A nanobody against a bacterial IstB-like ATP-binding domain

Target, from a bacterial IstB-like ATP-binding domain-containing protein: MSDTAQAAVIQEHCKELKLAAVVRDYPALCRQARDGGWAYEDLLRELLEAEVTNRRQSTARRLLREAHFPDVKTLEQIDWPALKGVSRPKILEL

Starting nanobody: QVQLQESGGGLVQPGGSLRLSCAASGTDVSLSYMGWYRQAPGKERELVASISRSGYKRYAESVEGRFTISRDNVKNTLYLQMNSLKPEDTAMYYCRDDYSASWGQGTQVTVSS

A model of the two together, with the target as the first chain:
């Protein structure tokens, strides 16, 4: 099976199974695994971790949006200049 | 465009320490798969340390326990702390962003008495 055909099958399976983070990250993770001489189980663990993390973050974002987070005005009283370098995903993980 | 700039290399005696930095632009180090590679004269480039998007760290056997990869998401910078340096650690060290497959220009580390 050609590399192009294999990539197409992987992408189609990830789409059907809703594995958005796996399809996003598998080329980078496979490169790290190849260059690092990983056991196959290490690569599998990393791919699953990417998907679990992605779903956890997506769920947090949806719940915050649906709750109409009422503390946004209260958060504006926090010293935001000290937090400007902080990633927005940390806030959304609430 | 992803740009990676390494710094912090130099000449150090055996047993010494150095901290390498890789300043990144065009990519977010907290959302990528990053690594440090090295290439000694006449040798193939080898992976030294990697950090996954989730923060999981891996090391070549030859450096485990002596080197530490880390990142500062505020400064968008990848680090390699190198302790207990040995002559065999002498190499050009490269930062890589595996997400974009981009390389830095490298920083020389020389361990010699």
């Amino acid at each position: 099976m050609s590399d192009t055909a294999q990539a197409a099958v992987i992408q189609e399976h990830c789409k059907e199974l809703k594995l958005a983070a796996v399809v996003r990250d598998y080329p980078a993770l496979c490169r790290q695994a190849r260059d690092g001489g990983w056991a196959y189980e290490d690569l599998l663990r990393e791919l699953l971790e990417a998907e679990v993390t992605n779903r956890r973050q997506s769920t947090a974002r949806r719940l915050l949006r649906e709750a109409h987070f009422p503390d946004v005005k209260t958060l504006e009283q926090i010293d935001w200049p000290a937090l400007k370098g902080v990633s927005r995903p940390k806030i959304l993980e609430l | 465009q992803v740009q990676l700039q390494e710094s912090g290399g130099g000449l150090v005696q055996p047993g010494g320490s150095l901290r390498l930095s890789c300043a990144a632009s065009g990519t977010d180090v907290s959302l990528s798969y990053m690594g440090w590679y090295r290439q000694a004269p006449g040798k193939e480039r080898e992976l030294v340390a990697s950090i996954s998007r989730s923060g999981y760290k891996r090391y070549a056997e030859s450096v485990e326990g002596r080197f530490t990869i880390s990142r500062d998401n505020v400064k968008n910078t990848l680090y390699l702390q190198m302790n207990s340096l040995k002559p065999e650690d002498t190499a050009m060290y490269y930062c890589r962003d595996d997400y974009s497959a981009s390389w830095g220009q490298g920083t020389q580390v020389t361990v010699s008495s």

The site was a largely helical, acid-rich surface running from target R24 to A50, with W38 in a loop between helices. Binder Y33 in CDR1 and the CDR3 loop faced the stretch from R24 to D35, framework Y37 and L47 met target D35, and CDR2 lay along W38 to E49. Numbering is sequential along each chain, rather than by an antibody scheme.

Nothing here was made or measured, so every structure and binding effect is a prediction. Each round changed the binder and was compared with the reference, the best design up to that point.

Round 1. The changes were S to G at position 50, R to Y at 53 and R to M at 96. S50 had grazed target Q32 and W38, while the arginines sat near like charges, target R24 and R31 respectively. Binding was predicted to weaken greatly, and no reliable pose emerged. Relieving the apparent repulsions evidently did not make up for whatever was lost.

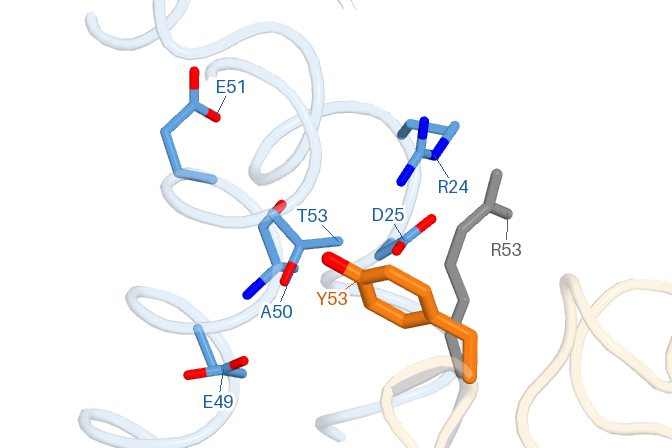
R to Y at 53 near target R24, D25 and E49, overlaid on the earlier pose, with the old side chain gray, the new one orange and target residues blue. Only one of the repeated predictions is pictured each time, with dashes for its possible hydrogen bonds; the text goes by what most predictions agree on, which may be fewer bonds.

Round 2. Y to W at position 33 replaced a tyrosine that hydrogen-bonded to target D25 and lay against A28, L29 and Q32. The variant was far less likely to bind, by the model, which could not place it with confidence. Tryptophan lacks the hydroxyl and may have been too bulky here.

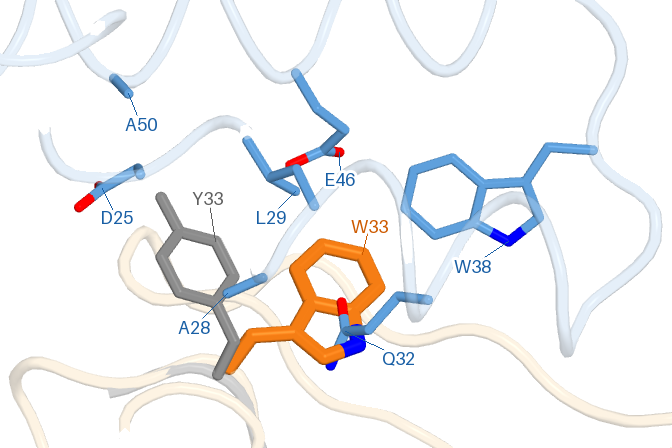
Y to W at 33, overlaid on the earlier pose, with target D25, A28, L29 and Q32.

Round 3. Y to K at position 33 came with R to Y at 58 and D to N at 98. Besides Y33's contacts, this involved R58's salt bridge to target D42 and D98's hydrogen bonds to target R31 and Q32. Expected affinity fell sharply, and the pose was uncertain. Losing Y33 was a plausible cause, though not an isolated one.

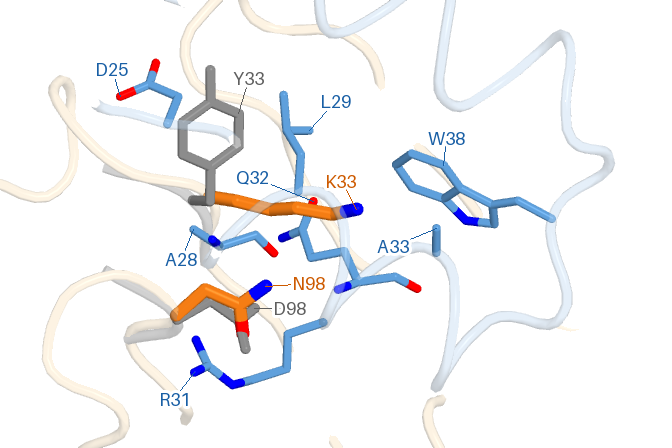
Y to K at 33 and D to N at 98, overlaid on the earlier pose, with target D25, R31 and Q32.

Round 4. The changes were S to T at position 52, Y to F at 56 and D to F at 98. S52 and Y56 had hydrogen-bonded to target E46 and R45 respectively, and D98 had sat near the like-charged target D35. The combination was predicted to strengthen binding and became the reference. T52 kept its hydrogen bond, and both it and F56 reached target W38. F98 lay against target A28, R31 and Q32, retaining its backbone bond to R31. Added nonpolar contact and less repulsion probably helped, although no single change could be credited.

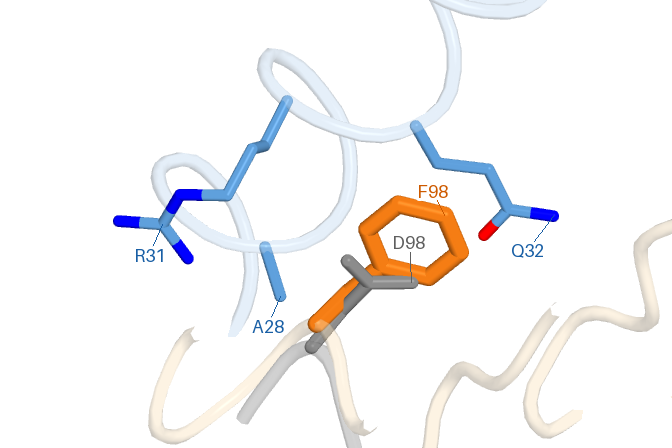
D to F at 98, with target A28, R31 and Q32.

Round 5. R to K at position 58 altered a residue that touched target W38 and formed a salt bridge with D42. This was expected to enhance affinity and was carried forward. K58 stayed against W38 but lost the bridge, while binder F56 gained contact with D42. The slimmer lysine may have let that ring settle.

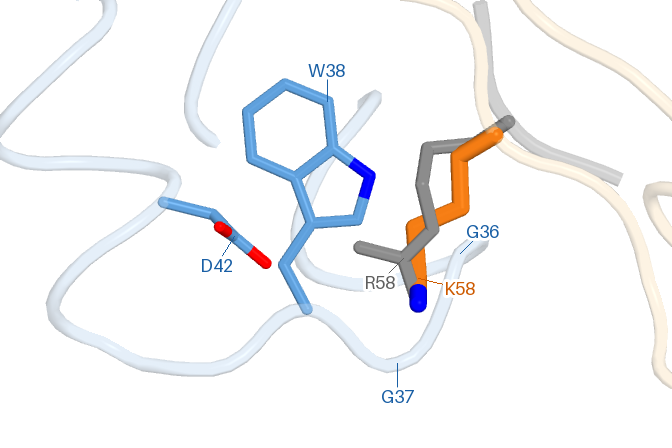
R to K at 58, with target W38 and D42.

Round 6. T to P at position 52, F to L at 56 and Y to H at 99 were combined. T52 and F56 had shared target W38 and E46, and Y99 had touched target D25 and A28. The model made binding much less likely and found no dependable pose. Proline cannot supply threonine's hydrogen bond and leucine offers less flat surface, so either might have mattered.

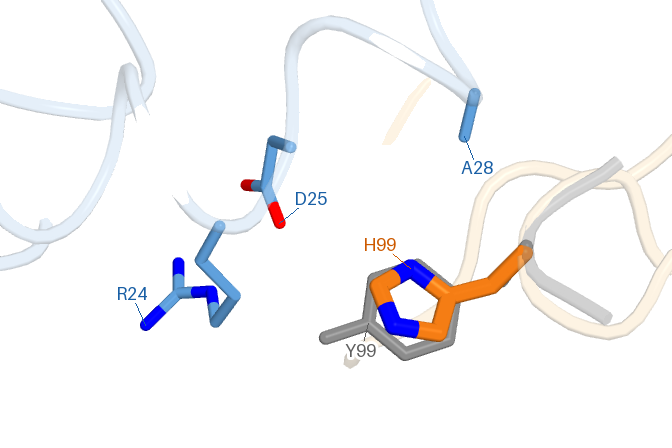
Y to H at 99, with target R24, D25 and A28.

Round 7. The changes were Y to P at position 33, R to W at 53 and F to Y at 56. The old residues had, respectively, bonded to target D25, neighboured R24, and covered W38, D42, R45 and E46. A large loss of affinity was predicted. W53 reached target E49, A50 and T53, and Y56 hydrogen-bonded to D42, but P33 only skimmed its helix. The missing tyrosine likely outweighed those additions.

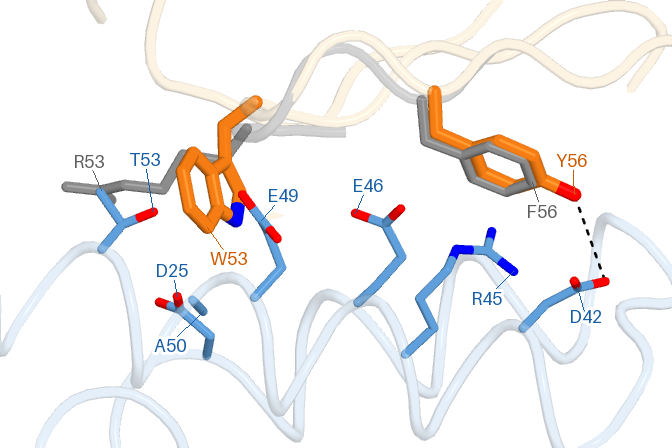
F to Y at 56 and R to W at 53, with target D42, E46, E49, A50 and T53.

Round 8. R to P at position 53, F to Y at 56 and Y to I at 99 altered the residues beside target R24, W38 and A28, respectively. Predicted binding hardly moved, and the reference stayed. P53 made no lasting contact, Y56 bonded to target D42, and I99 kept the backbone hydrogen bond that Y99 had made to target R31. Neither R53 nor the ring at 99 appeared essential.

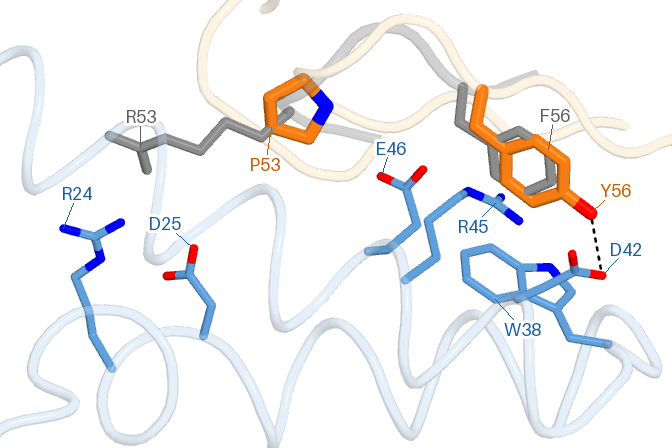
F to Y at 56 and R to P at 53, with target R24, W38, D42 and E46.

Round 9. Y to F at position 33 was paired with S to V at 50. The old residues had hydrogen-bonded to target D25 and Q32, respectively. The pair was predicted to weaken binding severely. Both replacements still touched the target, and binder R53 and K58 even gained salt bridges, but the two hydroxyl bonds were gone. One or both probably mattered more than the new ion pairs.

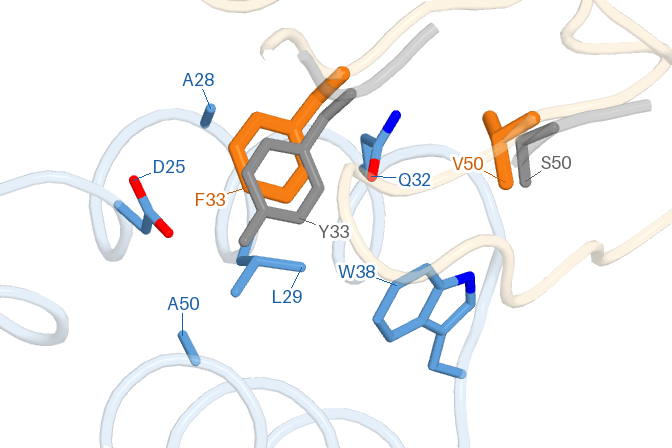
Y to F at 33 and S to V at 50, with target D25, L29, Q32 and W38.

Round 10. S to T at position 54 added a methyl to a residue that hydrogen-bonded to target E46 and touched E49. Expected affinity went down. T54 kept both contacts, but binder I51 lost its backbone bond to target Q32 and F56 left target D42. The branch may have nudged CDR2 out of position.

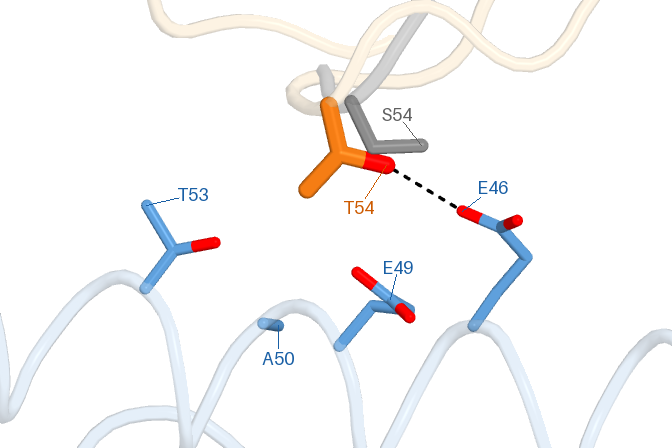
S to T at 54, with target E46 and E49.

Round 11. The changes were Y to T at position 33, S to L at 50 and Y to K at 99, where the old residues had bonded to target D25, Q32 and R31, respectively. By the model, this design was far less likely to bind, and its placement was unresolved. As in round 9, the hydrogen bonds from 33 and 50 were the likely casualties.

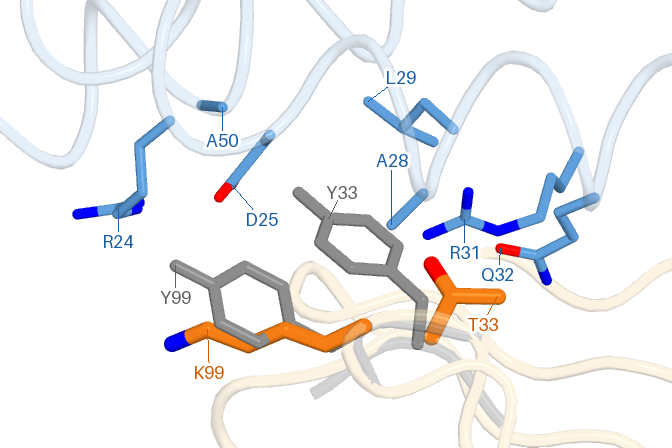
Y to T at 33 and Y to K at 99, overlaid on the earlier pose, with target D25, A28 and R31.

Round 12. R to K at position 96 accompanied Y to K at 99. R96 had formed a salt bridge with target D35, and Y99 had rested on target D25 and A28. Affinity was expected to stay about the same. K96 only brushed D35, while K99 approached the like-charged target R24 yet kept the backbone bond to R31. This tolerance suggested that round 11's loss came from 33 or 50.

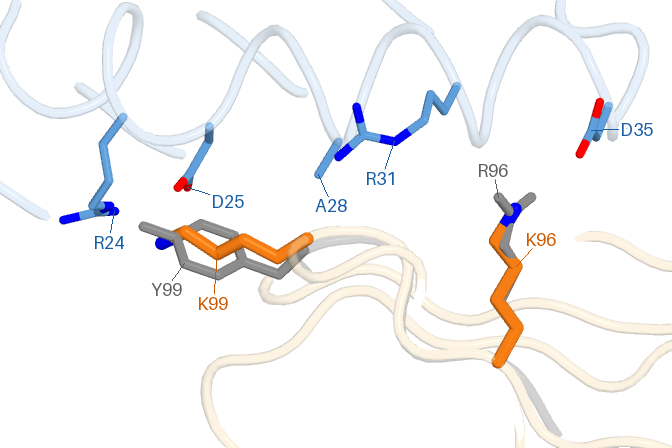
Y to K at 99 and R to K at 96, with target R24, R31 and D35.

Round 13. F to Y at position 56 restored a hydroxyl to the ring covering target W38, D42, R45 and E46. No real change in binding was predicted. Y56 kept all but D42, so either ring seemed to serve, and round 4's gain probably owed more to its other changes.

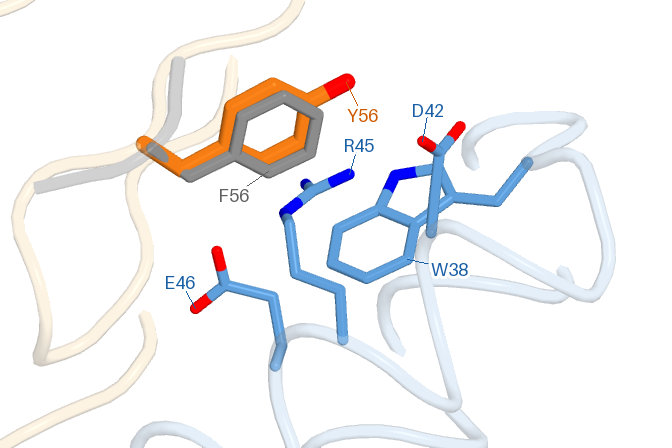
F to Y at 56, with target W38, D42, R45 and E46.

Round 14. R to K at position 96, now alone, replaced the arginine bridging to target D35 near R31. The variant was about as likely to bind as the reference, by the model. K96 lost both the bridge and the nearby repulsion, which may have cancelled out.

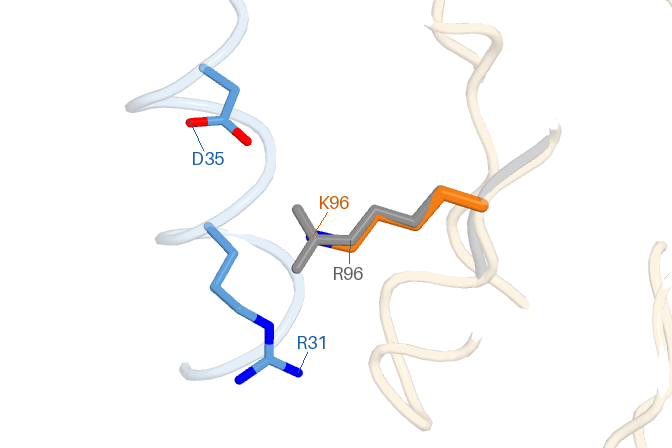
R to K at 96, with target R31 and D35.

Round 15. A to F at position 101 enlarged a residue that had scarcely reached target R31. Expected affinity was essentially unchanged. F101 lay against R31, but binder Y99 lost its backbone bond there and S50 left target Q32, perhaps offsetting the gain.

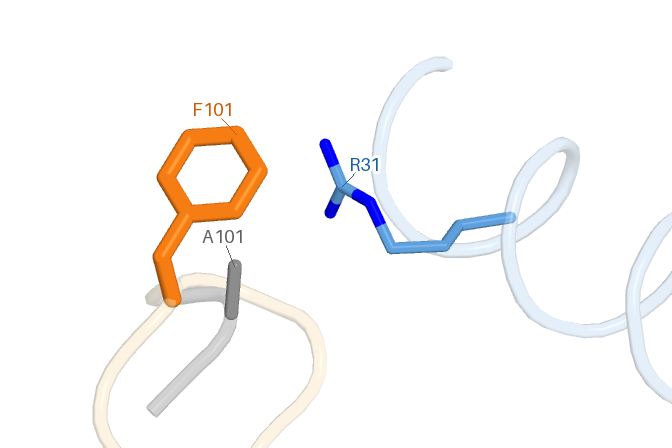
A to F at 101, with target R31.

Round 16. S to R at position 50 and I to L at 51 replaced residues that both hydrogen-bonded to target Q32, I51 through its backbone. Predicted binding weakened drastically, with no trustworthy pose. Arginine may have been too large for the serine's space, though leucine could have contributed.

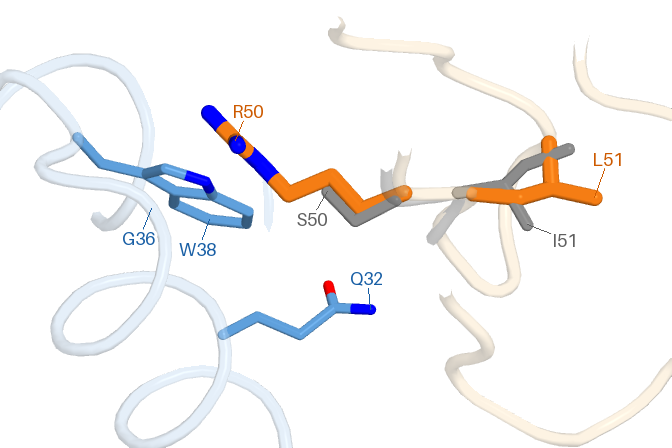
S to R at 50 and I to L at 51, with target Q32, G36 and W38.

Round 17. F to H at position 98 exchanged the ring lying on target A28, R31 and Q32. The model left the likelihood of binding about level. H98 covered the same residues and hydrogen-bonded to Q32, while its backbone bond to R31 and the bonds from binder S50 and I51 to Q32 disappeared. A polar ring apparently served as well.

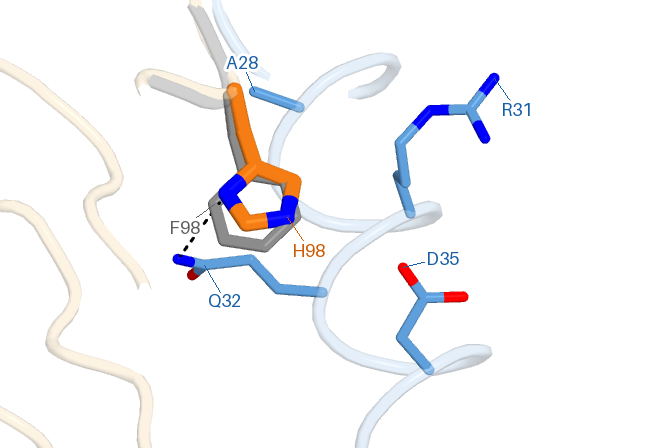
F to H at 98, with the old binder overlaid on the new pose beside target A28, R31 and Q32.

Round 18. F to R at position 56 put a charge in place of the ring spanning target W38 to E46. This was expected to reduce affinity. R56 formed salt bridges with target E46 and E49, but left W38 and sat near the positive R45, and binder T52 and S54 lost their bonds to E46. It probably competed with those neighbours for the acid.

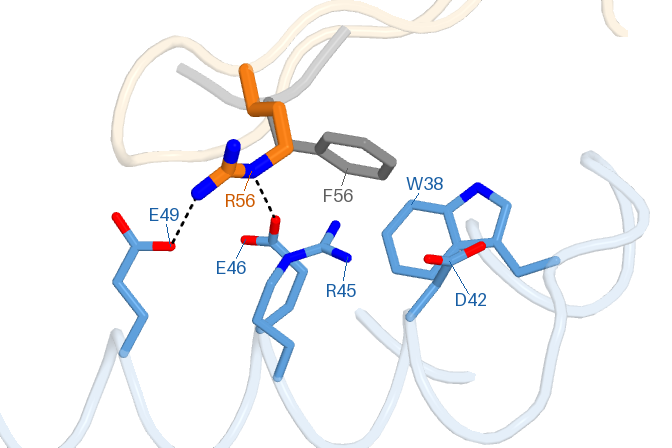
F to R at 56, with target W38, R45, E46 and E49.

Round 19. Y to T at position 99 came with A to E at 101. Y99 had touched target D25 and A28 and bonded to R31 through its backbone, while A101 had grazed R31. Together they were predicted to strengthen binding, and both were kept. T99 retained only the backbone bond, and E101 lay along R31 in a salt bridge. That charge pairing was a likely source of the gain, though it was never tried alone.

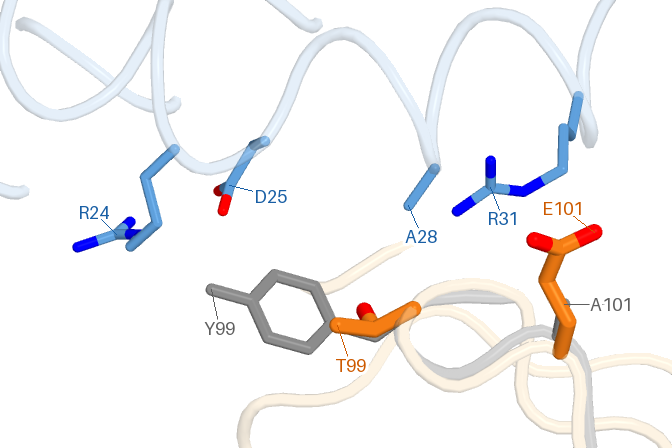
Y to T at 99 and A to E at 101, with target D25, A28 and R31.

Round 19 gave the best design overall, carrying T52, F56, K58, F98, T99 and E101. Its interface was confidently modelled, and it was predicted to bind far more strongly than the start.

Final nanobody: QVQLQESGGGLVQPGGSLRLSCAASGTDVSLSYMGWYRQAPGKERELVASITRSGFKKYAESVEGRFTISRDNVKNTLYLQMNSLKPEDTAMYYCRDFTSESWGQGTQVTVSS

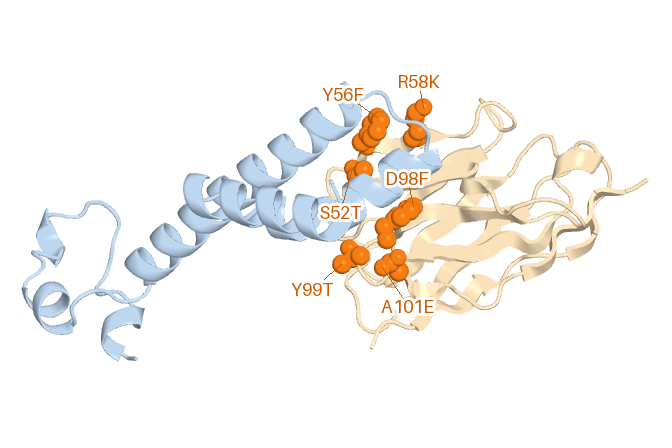
The final complex, with the target pale blue, the binder pale orange and side chains that differ from the start as orange spheres.

For this target, the predictions favored tyrosine at binder position 33, bonded to target D25 and lying against A28 and L29. They also favored a small serine at 50 by target Q32, although that position was never changed alone. Every design that replaced either fared much worse. Along the rest of CDR2, the preferred set was T52 and S54 bonded to target E46, an F or Y ring at 56 over target W38, and lysine rather than arginine at 58. Framework Y37 and L47 met target D35 but were never varied.

In CDR3, the predictions favored a ring at 98, either F or H, and glutamate at 101 facing target R31, in company with T99. Position 99 bonded through its backbone and accepted varied side chains, and 96 tolerated K for R. The changes to avoid were branching at 54, arginine at 56, and trading hydroxyl bonds or aromatic contact for salt bridges simply because the surface is acidic.